The target was a DinB-like domain-containing protein from the Terrabacteria group.

Target sequence: MTVKEVLVYLLEYTYERKDGAYPPLAIALAGLTAGQASWKPTPERHSIWQIVRHMTQWMEAGMEALAARPQAYADLERSDWGAASGDEKEWQADVARLQADYRRFKERLQAMSEEDLAAMLEPYRGIGRYPAAIRFIKTATHDTYHIGQIRYLRALQGAR

Starting minibinder sequence: HHDFDDDDDFDDELDDFEEFLEAMDEAMEEVNAEVKAFIELLERSSDDGGGSEEILEEILAFALRMIEFFEQMFERMDELMEALEGSS

Structure prediction before any mutation:
């Protein structure tokens, strides 16, 4: 079993439900309206829409790092967690963008050799380096957390 | 000290949400600690002249351990979600 095979399984488990008991990202977002996505449980907490944009930003940054174009961490922090609102078309476009980015992220993994996965990656300018394989693990783990947030925020709207 | 209004079951649901987030934060801290320890291990192995084959074996073993931890984290998430749904 190769590193690539294990990482492909991890991504598929996280986002696509290949063998998992958990709803994948697509199921977690299915049927949500822009209004539901904009809802915040408190002013201090993020909406589902903000979480989707956050996941998109960091997945795209990971893909740029894998392409040897690491972004400045300060720029990513500055753009992070901005307001997220709009009409239904804008919401569906952001959902589609995240799903398309995941497909590109997985395609990037599938195109990498085992040597590529062992090669040291600079994830952001000025941050320490680690093997490229770790980028996939960190992104999947990060998005597992946010899939959980999305599930809970949906359930909270049903409970109110 | 919580505000326990008699008629506001939604405040209780928000408290449960905060507990969920704390549990997930703890799980993420454990993942981050595991990743950090692994990176330090790889740096020591590289300093000792380990080849790319050895590095790949270490990455594979780590990725397999992370799958197990990952599955446990999802199980915890499902348990917390069942508690929320069962209380409504």
């Amino acid at each position: 079993m190769t590193v690539k095979e294990v990482l492909v399984y991890l991504l598929e488990y996280t986002y696509e439900r290949k063998d998992g008991a958990y709803p994948p990202l697509a199921i977690a977002l299915a049927g949500l309206t822009a209004g539901q996505a904009s809802w915040k449980p408190t002013p201090e907490r993020h909406s589902i829409w903000q979480i989707v944009r956050h996941m998109t930003q960091w997945m795209e940054a990971g893909m740029e790092a894998l392409a040897a174009r690491p972004q400045a961490y300060a720029d990513l922090e500055r753009s992070d967690w901005g307001a997220a609102s709009g009409d239904e078309k804008e919401w569906q476009a952001d959902v589609a963008r995240l799903q398309a980015d995941y497909r590109r992220f997985k395609e990037r993994l599938q195109a990498m050799s085992e040597e590529d996965l062992a090669a040291m990656l600079e994830p952001y300018r000025g941050i320490g380096r680690y093997p490229a394989a770790i980028r996939f693990i960190k992104t999947a783990t990060h998005d597992t957390y946010h899939i959980g947030q999305i599930r809970y925020l949906r359930a909270l709207q049903g409970a109110r | 000290h919580h505000d326990f209004d008699d008629d506001d079951d939604f405040d209780d649901e928000l408290d449960d949400f905060e507990e969920f987030l704390e549990a997930m934060d703890e799980a993420m801290e454990e993942v981050n600690a595991e990743v950090k320890a692994f990176i330090e291990l790889l740096e020591r192995s590289s300093d000792d002249g380990g080849g790319s084959e050895e590095i790949l074996e270490e990455i594979l073993a780590f990725a397999l351990r992370m799958i197990e931890f990952f599955e446990q984290m999802f199980e915890r998430m499902d348990e917390l979600m069942e508690a929320l749904e069962g209380s409504s």

All structures and outcomes described here came from computational prediction, and no affinity was measured.

The first mutant combined F17A and M81I, and it ranked worse than the starting design, which remained the incumbent. On the binder's first helix, F17 had lain among target residues P41, R45, Y152, L153 and L156, whereas alanine reached only Y152. On the second helix, isoleucine at position 81 kept the methionine's contact with target R151 but lost Y152. Removing a large ring from a mostly nonpolar pocket was the likelier cost, although this pair alone could not separate the two replacements.

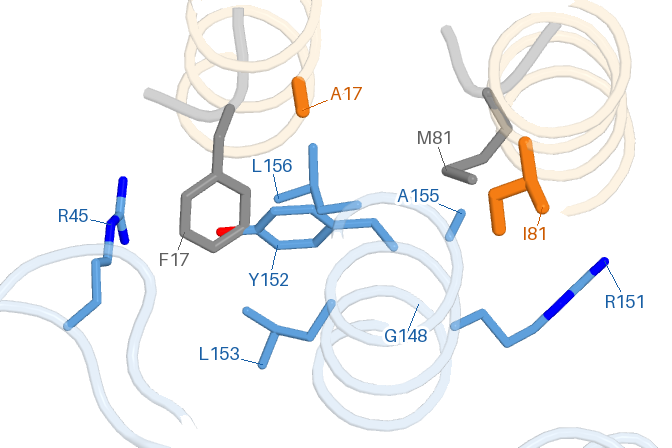
F17A and M81I near target R45, R151, Y152, L153 and L156, with old side chains in gray, new ones in orange and target residues in blue. Each close-up shows one of several predicted models, with close polar atoms joined by dashes; only those that persist from model to model count as bonds in the text.

With F17V and L60W, predicted binding was far weaker, and neither replacement was kept. Valine retained target Y152 and L156 but fell short of P41, R45 and L153. On the second helix, tryptophan preserved the leucine's contacts with target V3 and V6 and added a hydrogen bond to the backbone of M1, while the neighbouring binder residue I59 lost touch with V3. An underfilled pocket at position 17, crowding at position 60, or both could have been responsible.

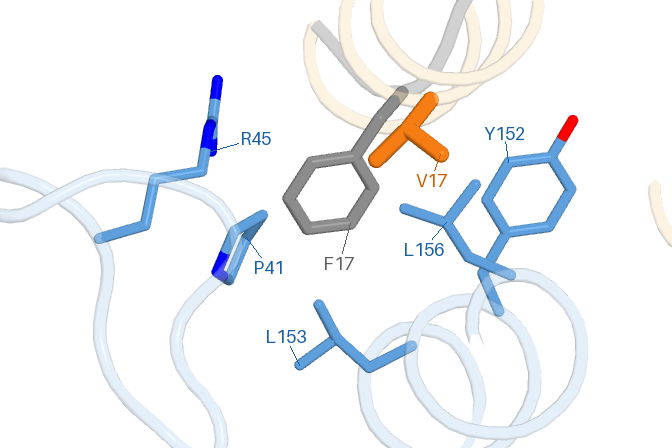
F17V, shown with target P41, R45, Y152, L153 and L156.

The pairing of F17A with D78E underperformed the incumbent in silico and was discarded. Alanine stayed against target Y152 and L156 and made a backbone hydrogen bond to Y152, but again left P41, R45 and L153. On the second helix, D78 had formed a salt bridge with target R151 and rested against Y22; glutamate did neither and only grazed A21. Conserving the charge had therefore not conserved the ion pair, perhaps because the longer side chain displaced the carboxylate. Either loss could have contributed.

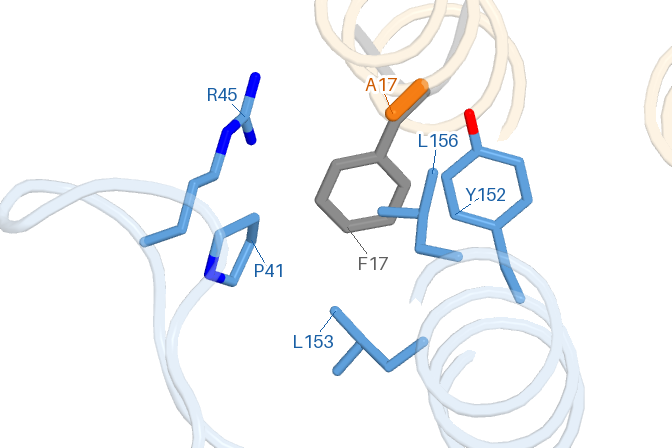
F17A beside target P41, R45, Y152, L153 and L156.

E13L left predicted binding essentially unchanged and was not adopted. This glutamate on the binder's first helix had only brushed target Y152, L156 and A159, and leucine was similarly remote from L156 and A159. A nonpolar side chain gains mainly by being buried, and this position was apparently too peripheral to offer that.

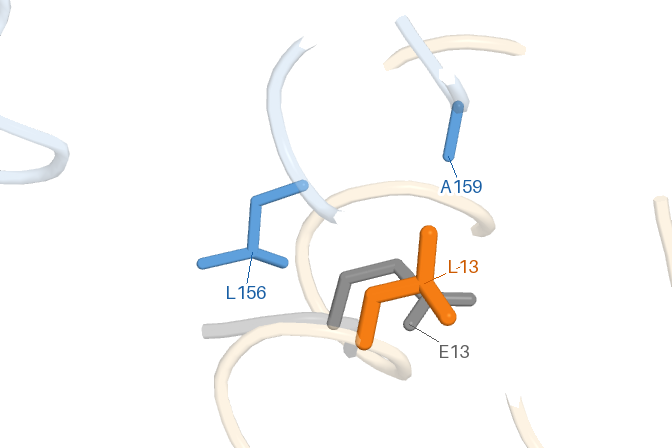
E13L with target L156 and A159.

The F74S mutant scored level with the incumbent, which was retained. F74, on the second helix, had contacted target Y13, Y22 and T144 and made a backbone hydrogen bond to Y22, whereas serine touched only A21. The contacts did not explain why so much could be given up at no evident cost, but the result suggested that an aromatic ring was dispensable here.

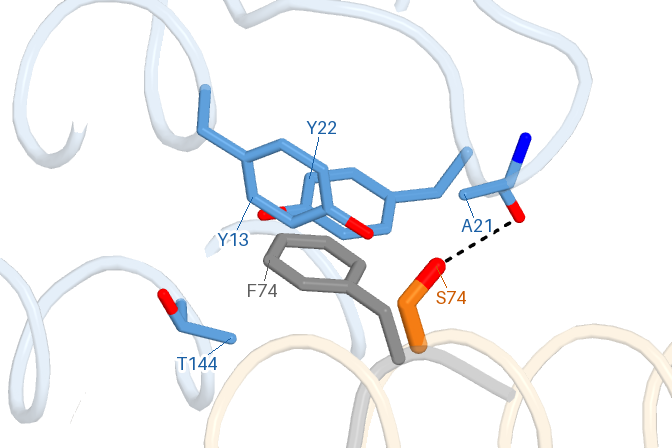
F74S among target Y13, A21, Y22 and T144.

M81Q ranked about the same as the incumbent and was set aside. Methionine had lain against target R151 and Y152. Glutamine, similar in length but polar, stayed against R151 and hydrogen-bonded to it while losing Y152. The new polar interaction may have roughly offset the lost contact with the tyrosine ring.

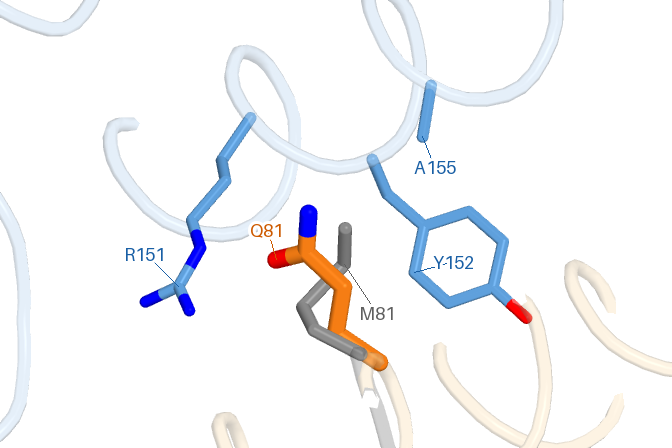
M81Q alongside target R151, Y152 and A155.

F10R made no appreciable difference to the ranking, so phenylalanine stayed. Near the start of the first helix, F10 had leaned on target W39 and R160, while arginine made only a glancing contact with R160. Exchanging a ring for a positive charge beside another arginine might have been costly, and its tolerance suggested that this edge of the interface contributed little.

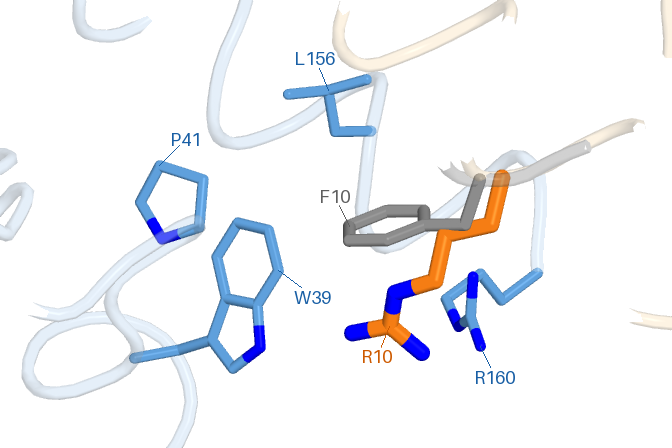
F10R near target W39, P41, L156 and R160.

Predicted binding was also much the same with E71L, which was not carried forward. On the second helix, E71 had touched target Y13 and made a backbone hydrogen bond to Y22. Leucine formed no lasting contact with the target, and binder residues F74 and D78 lost Y13 and Y22, respectively. As with F74S, interactions around these tyrosines seemed to be easily spared.

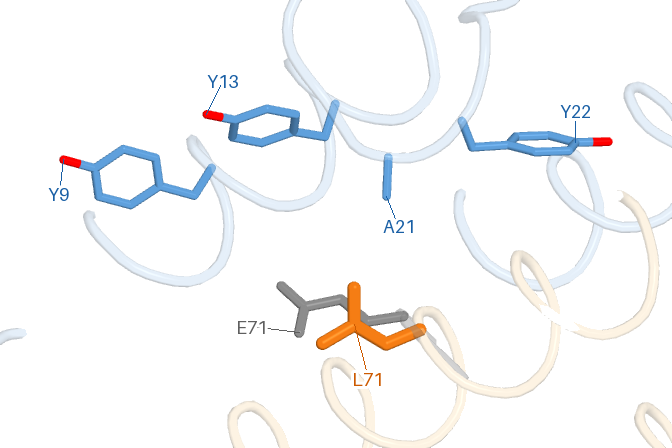
E71L with target Y9, Y13, A21 and Y22.

A mutant carrying F20N and A63Y scored far below the incumbent and was rejected. Its position on the target could not be predicted reliably, so no new contacts could be assigned. In the incumbent, F20 on the first helix covered target G148 and Y152, and A63 on the second sat against V6. Glycine leaves an open patch on a helix that a ring can cover better than a small amide, while tyrosine may not fit where alanine had sufficed. Either replacement could have disrupted the complex.

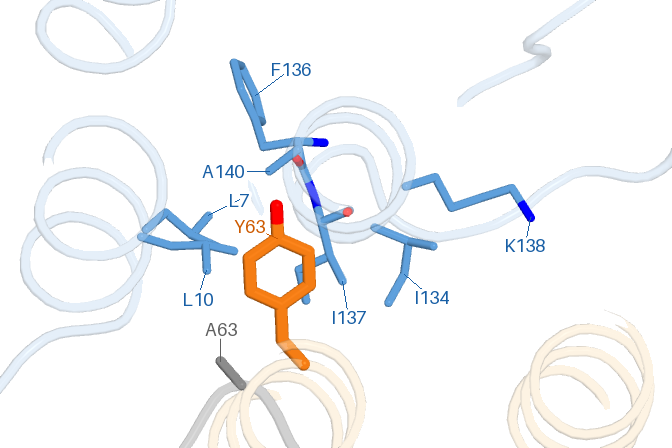
A63Y, with the mutant overlaid on the earlier design's pose, near target L7, L10, I134, I137 and A140.

On its own, M81I was predicted to bind more tightly, and it became the incumbent. Isoleucine touched target R151 and Y152 just as methionine had, so the contacts alone did not account for the gain. A branched, less flexible side chain may have fitted more snugly against the tyrosine ring and the aliphatic stem of the arginine. The result also pointed to F17A as the source of the first mutant's decline.

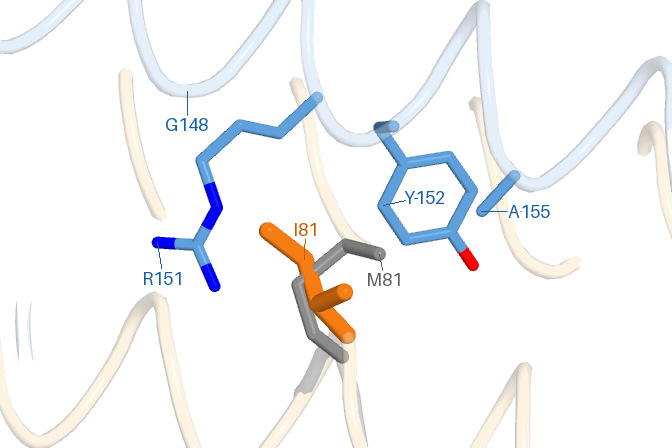
M81I beside target G148, R151, Y152 and A155.

Introduced into that design, F70I outperformed it in silico and was carried forward. F70, in the middle of the second helix, had contacted target L10, A140 and T141. Isoleucine kept these and added Y13. Nearby, binder I67 shifted from target V6 to L10, and binder M73 gained Y145. A more compact hydrophobic side chain may have allowed the helix to settle more closely into this part of the target.

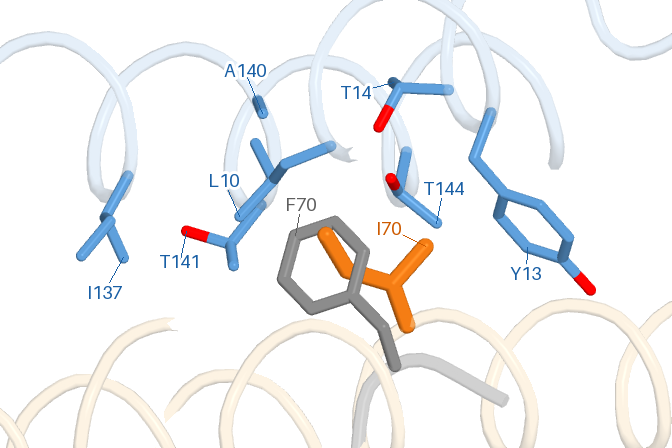
F70I among target L10, Y13, T14, I137, A140, T141 and T144.

Adding V35I and F74Q strengthened predicted binding, and both passed into the new incumbent. On the first helix, the slightly larger isoleucine lay against target K138, as valine had. F74 had by then been touching target Y13, T14 and T144; glutamine instead lay against Y13 and Y22 and hydrogen-bonded to the backbone of Y13. Binder F69 and M77 gained target T141 and Y145, respectively, although contacts with A118, I134 and R151 were lost elsewhere. An amide able to reach the target's backbone may have helped where serine had not, but neither replacement was tested alone, and the gain belonged to the pair.

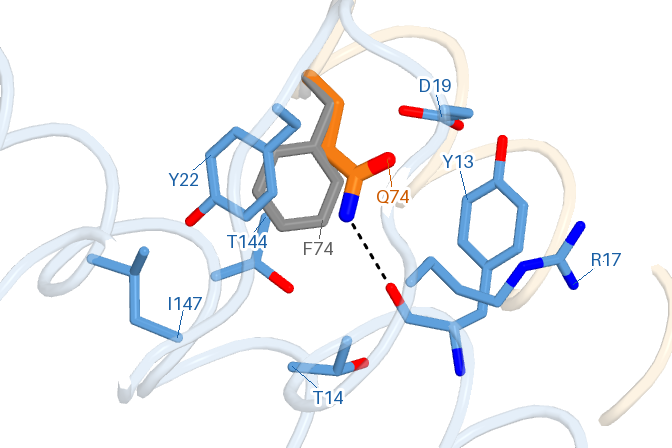
F74Q with target Y13, T14, R17, Y22 and T144.

M28Y neither raised nor lowered the ranking appreciably, and the incumbent stood. In the middle of the first helix, methionine had bridged target T141 and Y145. Tyrosine kept T141 but traded Y145 for H142, and binder F69 lost its contact with T141. The ring appeared to redistribute the packing without adding to it.

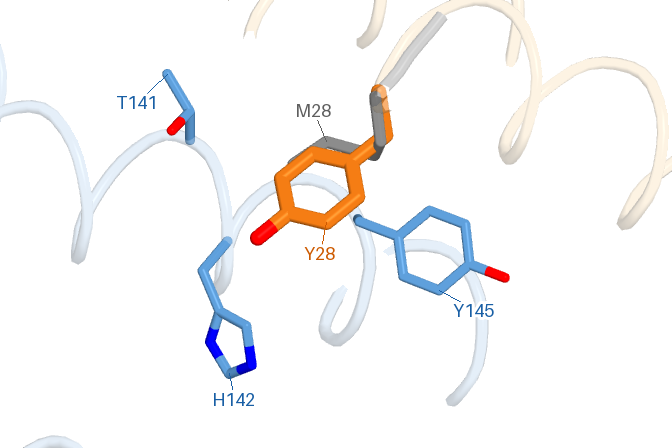
M28Y next to target T141, H142 and Y145.

The L84Y mutant performed on a par with the incumbent in silico and was not retained. Near the end of the second helix, both leucine and tyrosine rested against target Y152, A155 and L156. Elsewhere, binder F62 regained target I134 and binder F17 lost P41. Leucine probably already covered the available nonpolar surface, leaving little for a ring or hydroxyl to add.

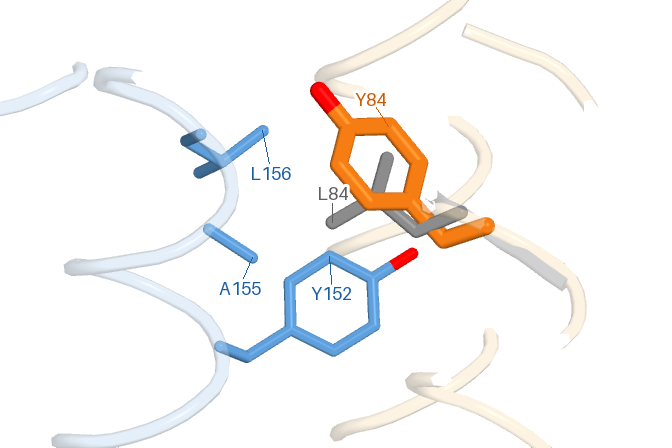
L84Y against target Y152, A155 and L156.

Together, F4W and M28Y gave a similar ranking to the incumbent, and both were dropped. F4, in the binder's N-terminal loop, had scarcely reached target R160, and tryptophan found no stable partner. Tyrosine at position 28 again contacted target T141 and H142 at the expense of Y145. Extra aromatic surface on the loop presumably lay too far from the interface to matter.

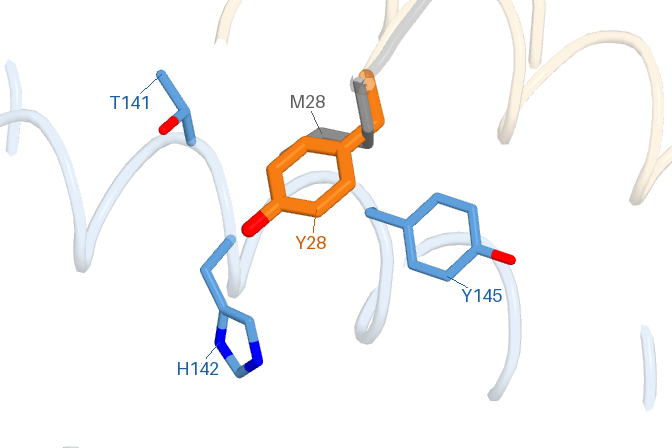
M28Y with target T141, H142 and Y145.

Combining M24N with M28Y left predicted binding about where it was, and the incumbent was kept. On the first helix, asparagine preserved the contact of M24 with target Y145 and added a hydrogen bond to its backbone, while tyrosine at position 28 touched T141, H142 and Y145. Binder L21 lost target Q149, and the hydrogen bond from binder Q74 moved from the backbone of target Y13 to that of A21. These gains and losses may have cancelled, particularly since burying an amide costs it interactions with water.

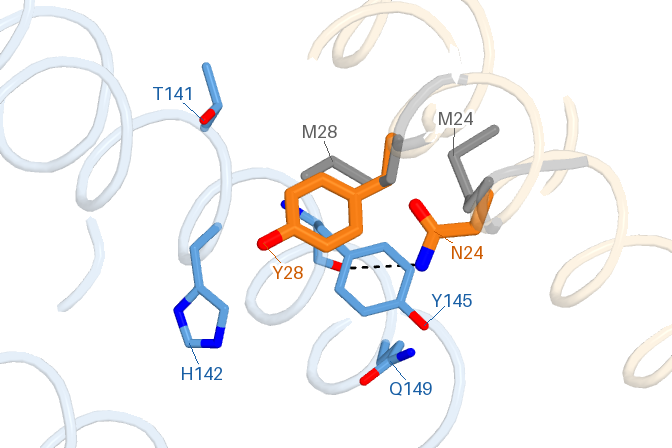
M24N and M28Y near target T141, H142, Y145 and Q149.

The best design overall carried V35I, F70I, F74Q and M81I. It ranked far better than the starting design, and its interface was predicted with confidence.

Final minibinder sequence: HHDFDDDDDFDDELDDFEEFLEAMDEAMEEVNAEIKAFIELLERSSDDGGGSEEILEEILAFALRMIEFIEQMQERMDELIEALEGSS

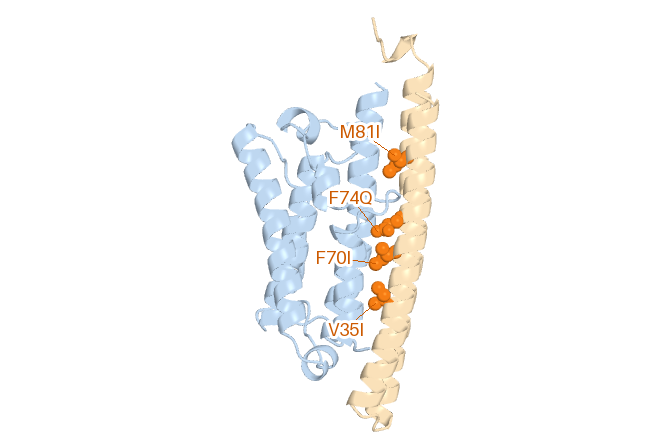
The final complex, with the target in pale blue, the binder in pale orange and the side chains that differ from the start as orange spheres.

The predictions favored two helices presenting a largely hydrophobic face to the target, with side chains matched to the space available. On the binder's first helix, they favored a large ring at position 17, in the pocket formed by target P41, R45, Y152, L153 and L156. On the second, the clearest gains came from isoleucine at position 70, against target L10, Y13, T141 and T144, and at position 81, against R151 and Y152. Isoleucine at 35 and glutamine at 74 were favored as a pair. The modelled interface also retained salt bridges from binder E18 to target R45 and from binder D78 to target R151, and a hydrogen bond from binder D25 to target Y145, although none was tested in isolation.

The predictions argued most consistently against shrinking binder F17. They also suggested keeping F20, L60, A63 and D78, with the caveat that each was changed only alongside another replacement. Larger aromatic residues at binder positions 4, 28 and 84, leucine at 13 or 71, and arginine at 10 brought no predicted benefit, and a new hydrogen bond did not by itself ensure one. Overall, the predictions favored keeping the aromatic anchor and refining the fit of hydrophobic side chains already in contact with the target.